# Substitutions in a nanobody against ornithine aminotransferase

Target, ornithine aminotransferase from the FCB group (possibly a single domain): MLVIKPGQHGSTFGGYPLACAVSKASLEVIQEENLAQRSFVLGEKFRTALRNIQHPMLKLVRGKGLLNAIVVEPKNGYEAWDICLKLKDKGVLCKPTHRHIIRLAPPLVITEDQLMEVTDIINSVFNEI

Starting nanobody, numbered sequentially rather than by an antibody scheme: DVQLQESGGGSVQAGGSLTLSCTASGLISNLDYFGWYRQAPGKERELIATIIFGVITMYKDSVQGRFIITRDNTGDNTKSTVTLQMNRLKPEDTAVYYCNTEDMVTDEETWGQGTRVTVSS

Structure prediction before any mutation:
Amino acid sequence: MLVIKPGQHGSTFGGYPLACAVSKASLEVIQEENLAQRSFVLGEKFRTALRNIQHPMLKLVRGKGLLNAIVVEPKNGYEAWDICLKLKDKGVLCKPTHRHIIRLAPPLVITEDQLMEVTDIINSVFNEI
Amino acid sequence: DVQLQESGGGSVQAGGSLTLSCTASGLISNLDYFGWYRQAPGKERELIATIIFGVITMYKDSVQGRFIITRDNTGDNTKSTVTLQMNRLKPEDTAVYYCNTEDMVTDEETWGQGTRVTVSS
């Protein structure tokens, strides 16, 4: 996605290779910064929604951008693996680490609506156990 | 590259206390999981305590209330020490105790060499 700021002048260099390269590099930096900002904003929304899940097994939600971890305390025969299997059955792929950590890395292209649907699915899995 | 060094094992009378230490060195910035395991003779290695993200602690029922796991990061970011304070020790706590960690980015698991704890009645 290209982002062009208001007030950016059209090129007066008539296709000079140096001027074109500088302009292209500037736009690519803006696009990368916007993707980083998007990752940060969506990640914070995701973790906020996960922290609202009311369940005794859910101990901590951590993450940076769209790289997230849920820490669970195994209870009543359920551990991180079992939760990941239930999530997979509902179309949410995650990775358990040991018995306690569920790693979730939504793709960068995920929409906010899709992300919130994922949080709803995670909440529903916790409600089943 | 992560290296774990355990220390603090030894012999103690029942009812006594010991403090085990596990010093992690090397590339420690992604070490968000630490566990203490133990293995008694003829038994499987079992997880007894874990500390996750430096704040969430969990214990096996047999040690809950007697053992305390903590993590302290020094200010140089090249070392982290995880301790296991073991109180009111029982003969059944006799085992080799192992420290374990996993790098959450690379998925590399590292184990210490173990430190022996003997609790005599």

All structures and binding outcomes here are computed predictions, not measurements.

Round 1. M58S shortens a CDR2 methionine that lies against the target's V72, E73 and H100. Predicted affinity is lower, and the starting design remains the parent. The variant has no reliable pose, but serine probably lacks the reach and nonpolar surface to cover this patch.

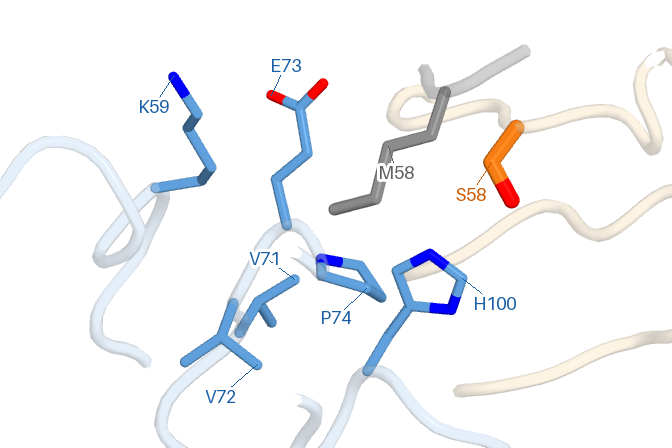
M58S near target V72, E73 and H100, with the old side chain gray, the new one orange and target residues blue. Each close-up shows one of several predicted models, with close polar atoms joined by dashes; the text follows the consensus of the predictions, so the two can differ.

Round 2. Y33R replaces a CDR1 tyrosine that rests on target H98 and I101. The variant is less likely to bind, by the model, and is dropped. No dependable pose emerges; a flexible, charged side chain plausibly suits the nonpolar I101 less well than a ring does.

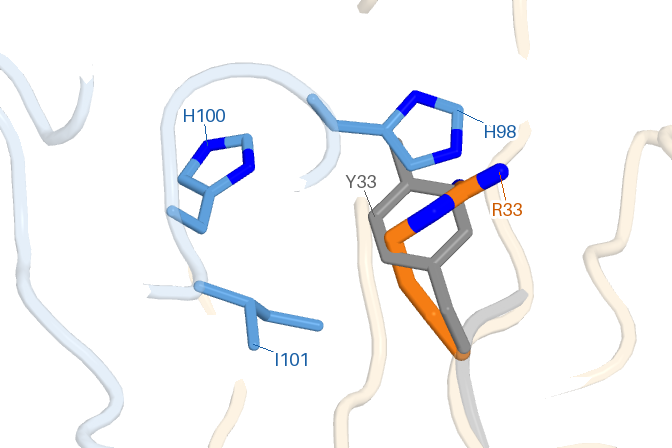
Y33R, overlaid on the parent's pose, with target H98, H100 and I101.

Round 3. Y33F/I56V/E102Y/E109D spans all three CDRs. Binder Y33 touches target H98 and I101, and I56 touches K59, L60 and V71; in CDR3, E102 hydrogen-bonds to target H98 and E109 grazes it. Predicted affinity rises, making this the parent. Y102 now lies against target T97 and H98, while D109 supplies a hydrogen bond to H98. F33 keeps only I101, V56 keeps only L60, and binder D107 loses its salt bridge to target R103. Aromatic packing beside a relocated hydrogen bond may explain the gain, though this round isolates no substitution.

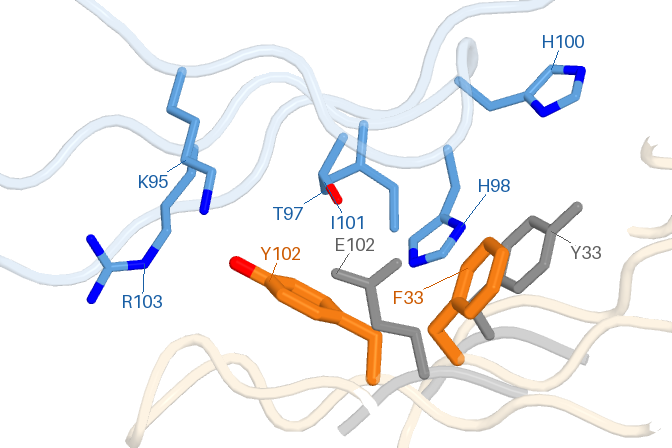
E102Y and Y33F with target T97, H98, I101 and R103.

Round 4. M104L alters a CDR3 residue that contacts target N68 and A69 and hydrogen-bonds through its backbone to R103. Predicted affinity is higher, and the substitution is kept. Leucine preserves the backbone bond and sits against target A69 and R103. Its less flexible side chain may fit this strand surface more snugly.

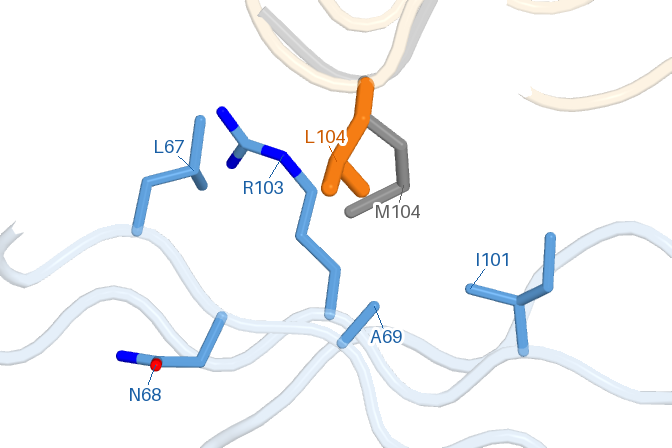
M104L with target L67, N68, A69 and R103.

Round 5. T50I/I52F/F53L/L104V changes three CDR2 residues and one in CDR3. Binder T50 brushes target H100, I52 meets V71 and I101, F53 covers L60, R62, A69 and V71, and L104 contacts A69 and R103. The model finds binding far less likely, so the parent stays. No credible pose remains. All the new residues are hydrophobic, which suggests that shape matters too, but their individual effects are unknown.

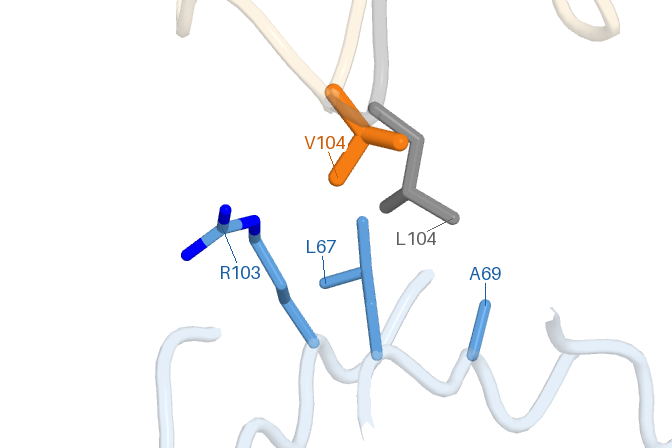
L104V, overlaid on the parent's pose, with target L67, A69 and R103.

Round 6. Y102H exchanges the CDR3 ring lying on target T97 and H98. Predicted affinity falls, and tyrosine is retained. Histidine touches the same residues, but binder L104 loses target A69 while gaining I101, and binder V105 leaves target L67. The smaller, more polar ring may seat the loop less well, even though binder D107 regains its salt bridge to target R103.

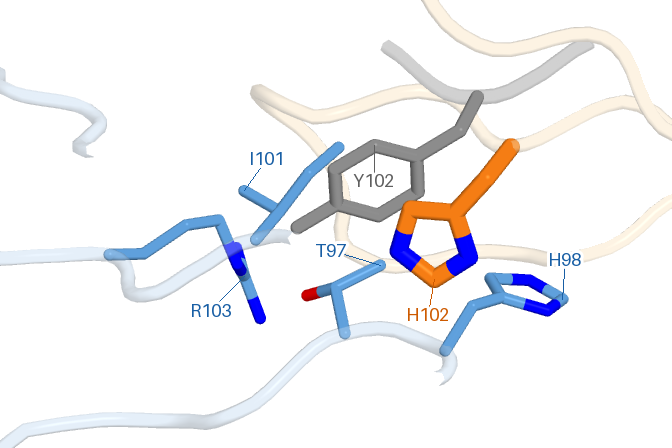
Y102H with target T97, H98, I101 and R103.

Round 7. F33Y restores the hydroxyl to a CDR1 ring that, in the current parent, contacts target H98 and I101. Binding is less likely, by the model, and F33 stays. Tyrosine keeps H98 but loses I101, and the binder's framework Y37 loses its hydrogen bond to H98. CDR2 gains contacts while CDR3 lets go of target L67 and A69. The hydroxyl seems to shift the fit, suggesting that Y33F helped in round 3.

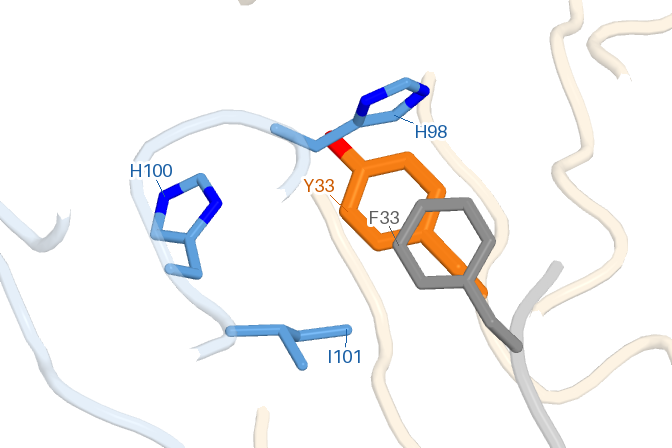
F33Y with target H98, H100 and I101.

Round 8. N100H/Y102E/L104I/D107V remodels CDR3. Binder N100 lightly touches target H98, Y102 lies on T97 and H98, L104 meets A69 and R103, and D107 contacts R103 and forms a salt bridge with K95. Predicted affinity is much lower, and the set is discarded. The model cannot place this variant with confidence. Removing both the ring and the acid is a plausible cause, though the other substitutions may contribute.

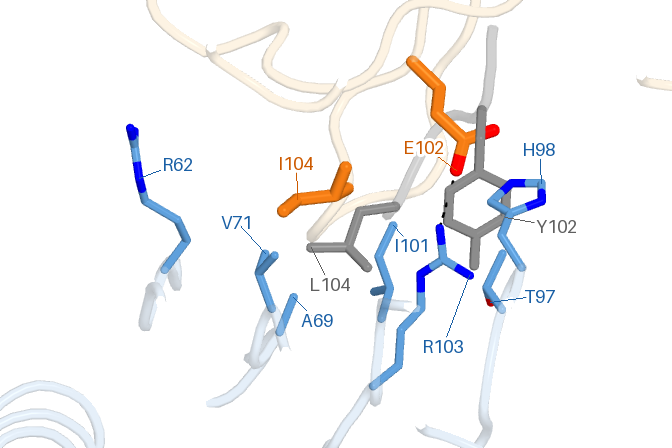
L104I and Y102E with target A69, T97, H98 and R103.

Round 9. V56Y enlarges a CDR2 valine that contacts target L60. By the model, this variant is far less likely to bind, and valine remains. Tyrosine lies against target K59 and V71 instead of L60, and binder F33 loses target H98. The ring may be too bulky for a place that accommodates valine or isoleucine.

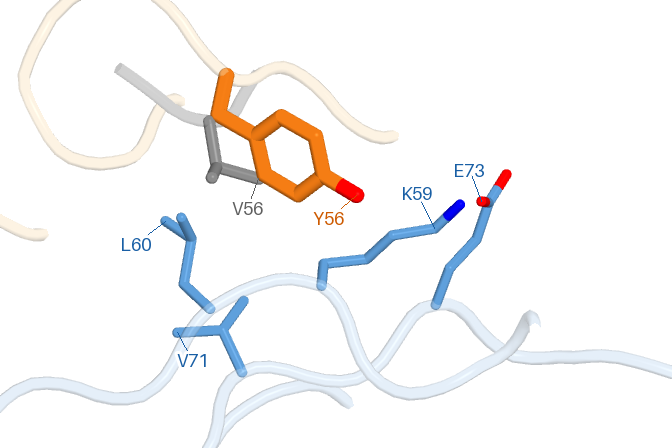
V56Y with target K59, L60, V71 and E73.

Round 10. T57I changes a CDR2 threonine with no lasting target contact. Predicted affinity is higher, and the variant becomes the parent. Isoleucine makes no steady contact either, although binder I52 now reaches target H100. An indirect effect on the loop is possible, but the contacts do not establish a cause.

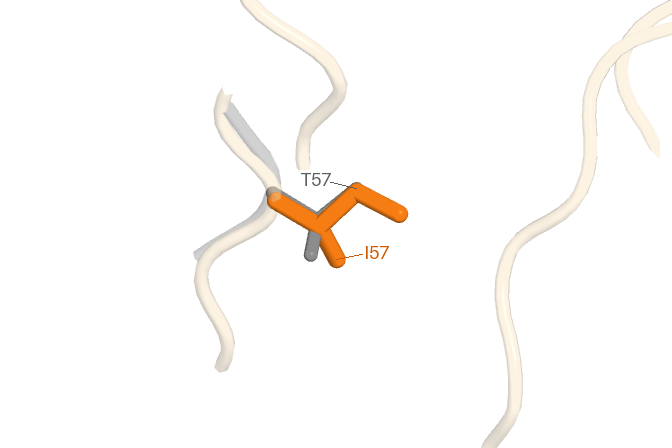
T57I, with no target residue near enough to be drawn.

Round 11. I52V/L104M trims the CDR2 residue touching target V71, H100 and I101 and reverts the CDR3 residue touching L67, A69 and R103. Predicted affinity drops sharply, leaving the parent unchanged. V52 loses target H100, M104 keeps only its backbone bond to R103 alongside packing on L67 and A69, and binder V105 leaves target L67. New contacts from binder L47 and T50 to target R99 and H100, respectively, apparently do not compensate. Round 4 also favors leucine, but the share due to I52V is unresolved.

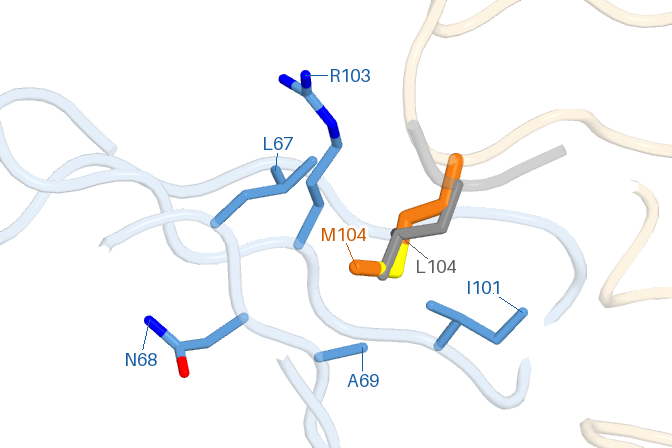
L104M with target L67, N68, A69, I101 and R103.

Round 12. L104R puts a positive charge in place of the leucine lying on target L67, A69 and R103. The model rates binding much less likely, and leucine is kept. Arginine sits close to the like-charged R103, without the backbone bond or the L67 and A69 contacts. Binder F33 and Y37 lose target I101 and H98, respectively. Repulsion and lost packing probably outweigh a new salt bridge from binder D32 to target R103.

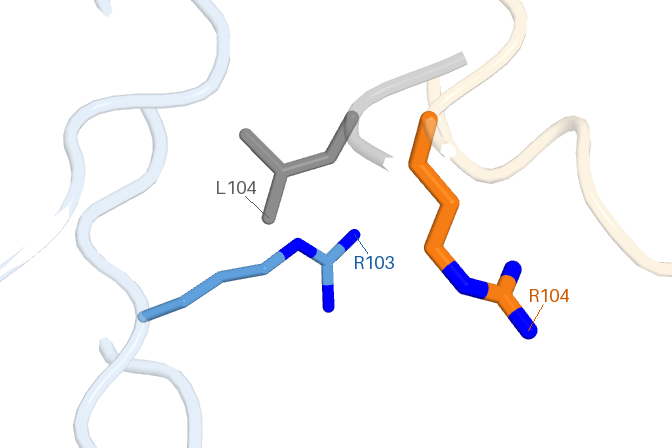
L104R beside target R103, with the parent overlaid on the variant's pose.

Round 13. N30D/V55E introduces two acids. Binder N30, in CDR1, has no persistent target contact, and V55, in CDR2, rests on target L60. Predicted affinity increases, and both are carried forward. Each acid forms a salt bridge with target R62, E55 still touches L60, and binder L31 gains target G63. Charge pairing with R62 is the likely benefit, though neither acid is tested alone.

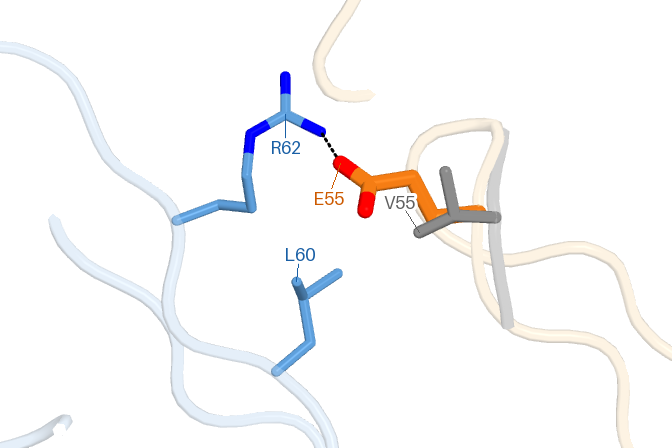
V55E with target L60 and R62.

Round 14. F33R/E55L/Y102I/V105Y touches every CDR. Binder F33 contacts target H98 and I101, E55 meets L60 and pairs with R62, Y102 covers T97 and H98, and V105 touches L67. The variant is much less likely to bind, by the model, and is set aside. R33 and Y105 keep their predecessors' partners, but L55 cannot form the salt bridge and I102 loses target H98. Binder L31, M58 and L104 also shed contacts. These losses may add to the cost of arginine at 33 seen in round 2.

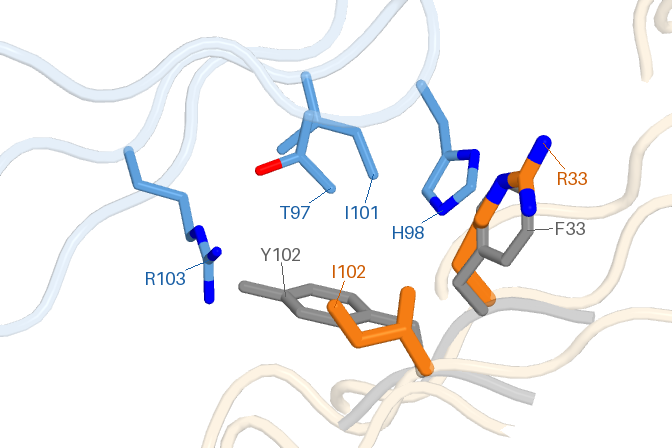
Y102I and F33R with target T97, H98, I101 and R103.

Round 15. D30E/T50I lengthens the CDR1 acid paired with target R62 and replaces the CDR2 threonine that skims target H100. Predicted affinity is far lower, so the parent stands. E30 holds no steady contact, and I50 only grazes target H98, H100 and I101. Binder L31 loses target G63, and F53 loses I101. Glutamate may be too long to position its charge, but T50I, also present in round 5, could share responsibility.

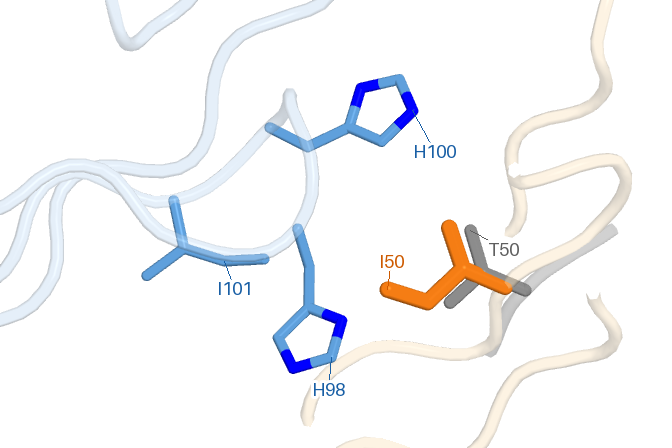
T50I with target H98, H100 and I101.

The best design comes from round 13 and carries N30D/Y33F/V55E/I56V/T57I/E102Y/M104L/E109D. Its interface is confidently modelled, and its predicted affinity is far higher than that of the starting nanobody.

Final sequence: DVQLQESGGGSVQAGGSLTLSCTASGLISDLDFFGWYRQAPGKERELIATIIFGEVIMYKDSVQGRFIITRDNTGDNTKSTVTLQMNRLKPEDTAVYYCNTYDLVTDEDTWGQGTRVTVSS

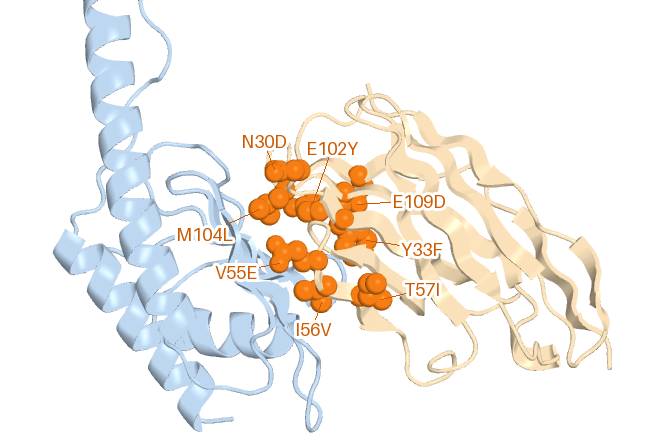
The final complex, with the target pale blue, the binder pale orange and side chains that differ from the start shown as orange spheres.

The predictions favor a closely fitted hydrophobic center with acids beside the target's basic residues. Binder I52, F53, V56 and M58 cover the target strands around L60, V71, H100 and I101, with isoleucine at 57 apparently helping indirectly. Leucine at binder 104 fits against target L67, A69 and R103 while bonding to R103 through its backbone. Around target H98, the favored arrangement is phenylalanine at binder 33 and tyrosine at 102, with hydrogen bonds from Y37 and D109. Binder D30 and E55 pair with target R62, and D107 with K95.

The model disfavors arginine at binder 33 or 104, a hydroxyl on the ring at 33, a bulky ring at 56, serine at 58 and histidine at 102. Isoleucine at 50, glutamate at 30 and other residues at 52 or 53 also warrant caution, although they are tested only in combination.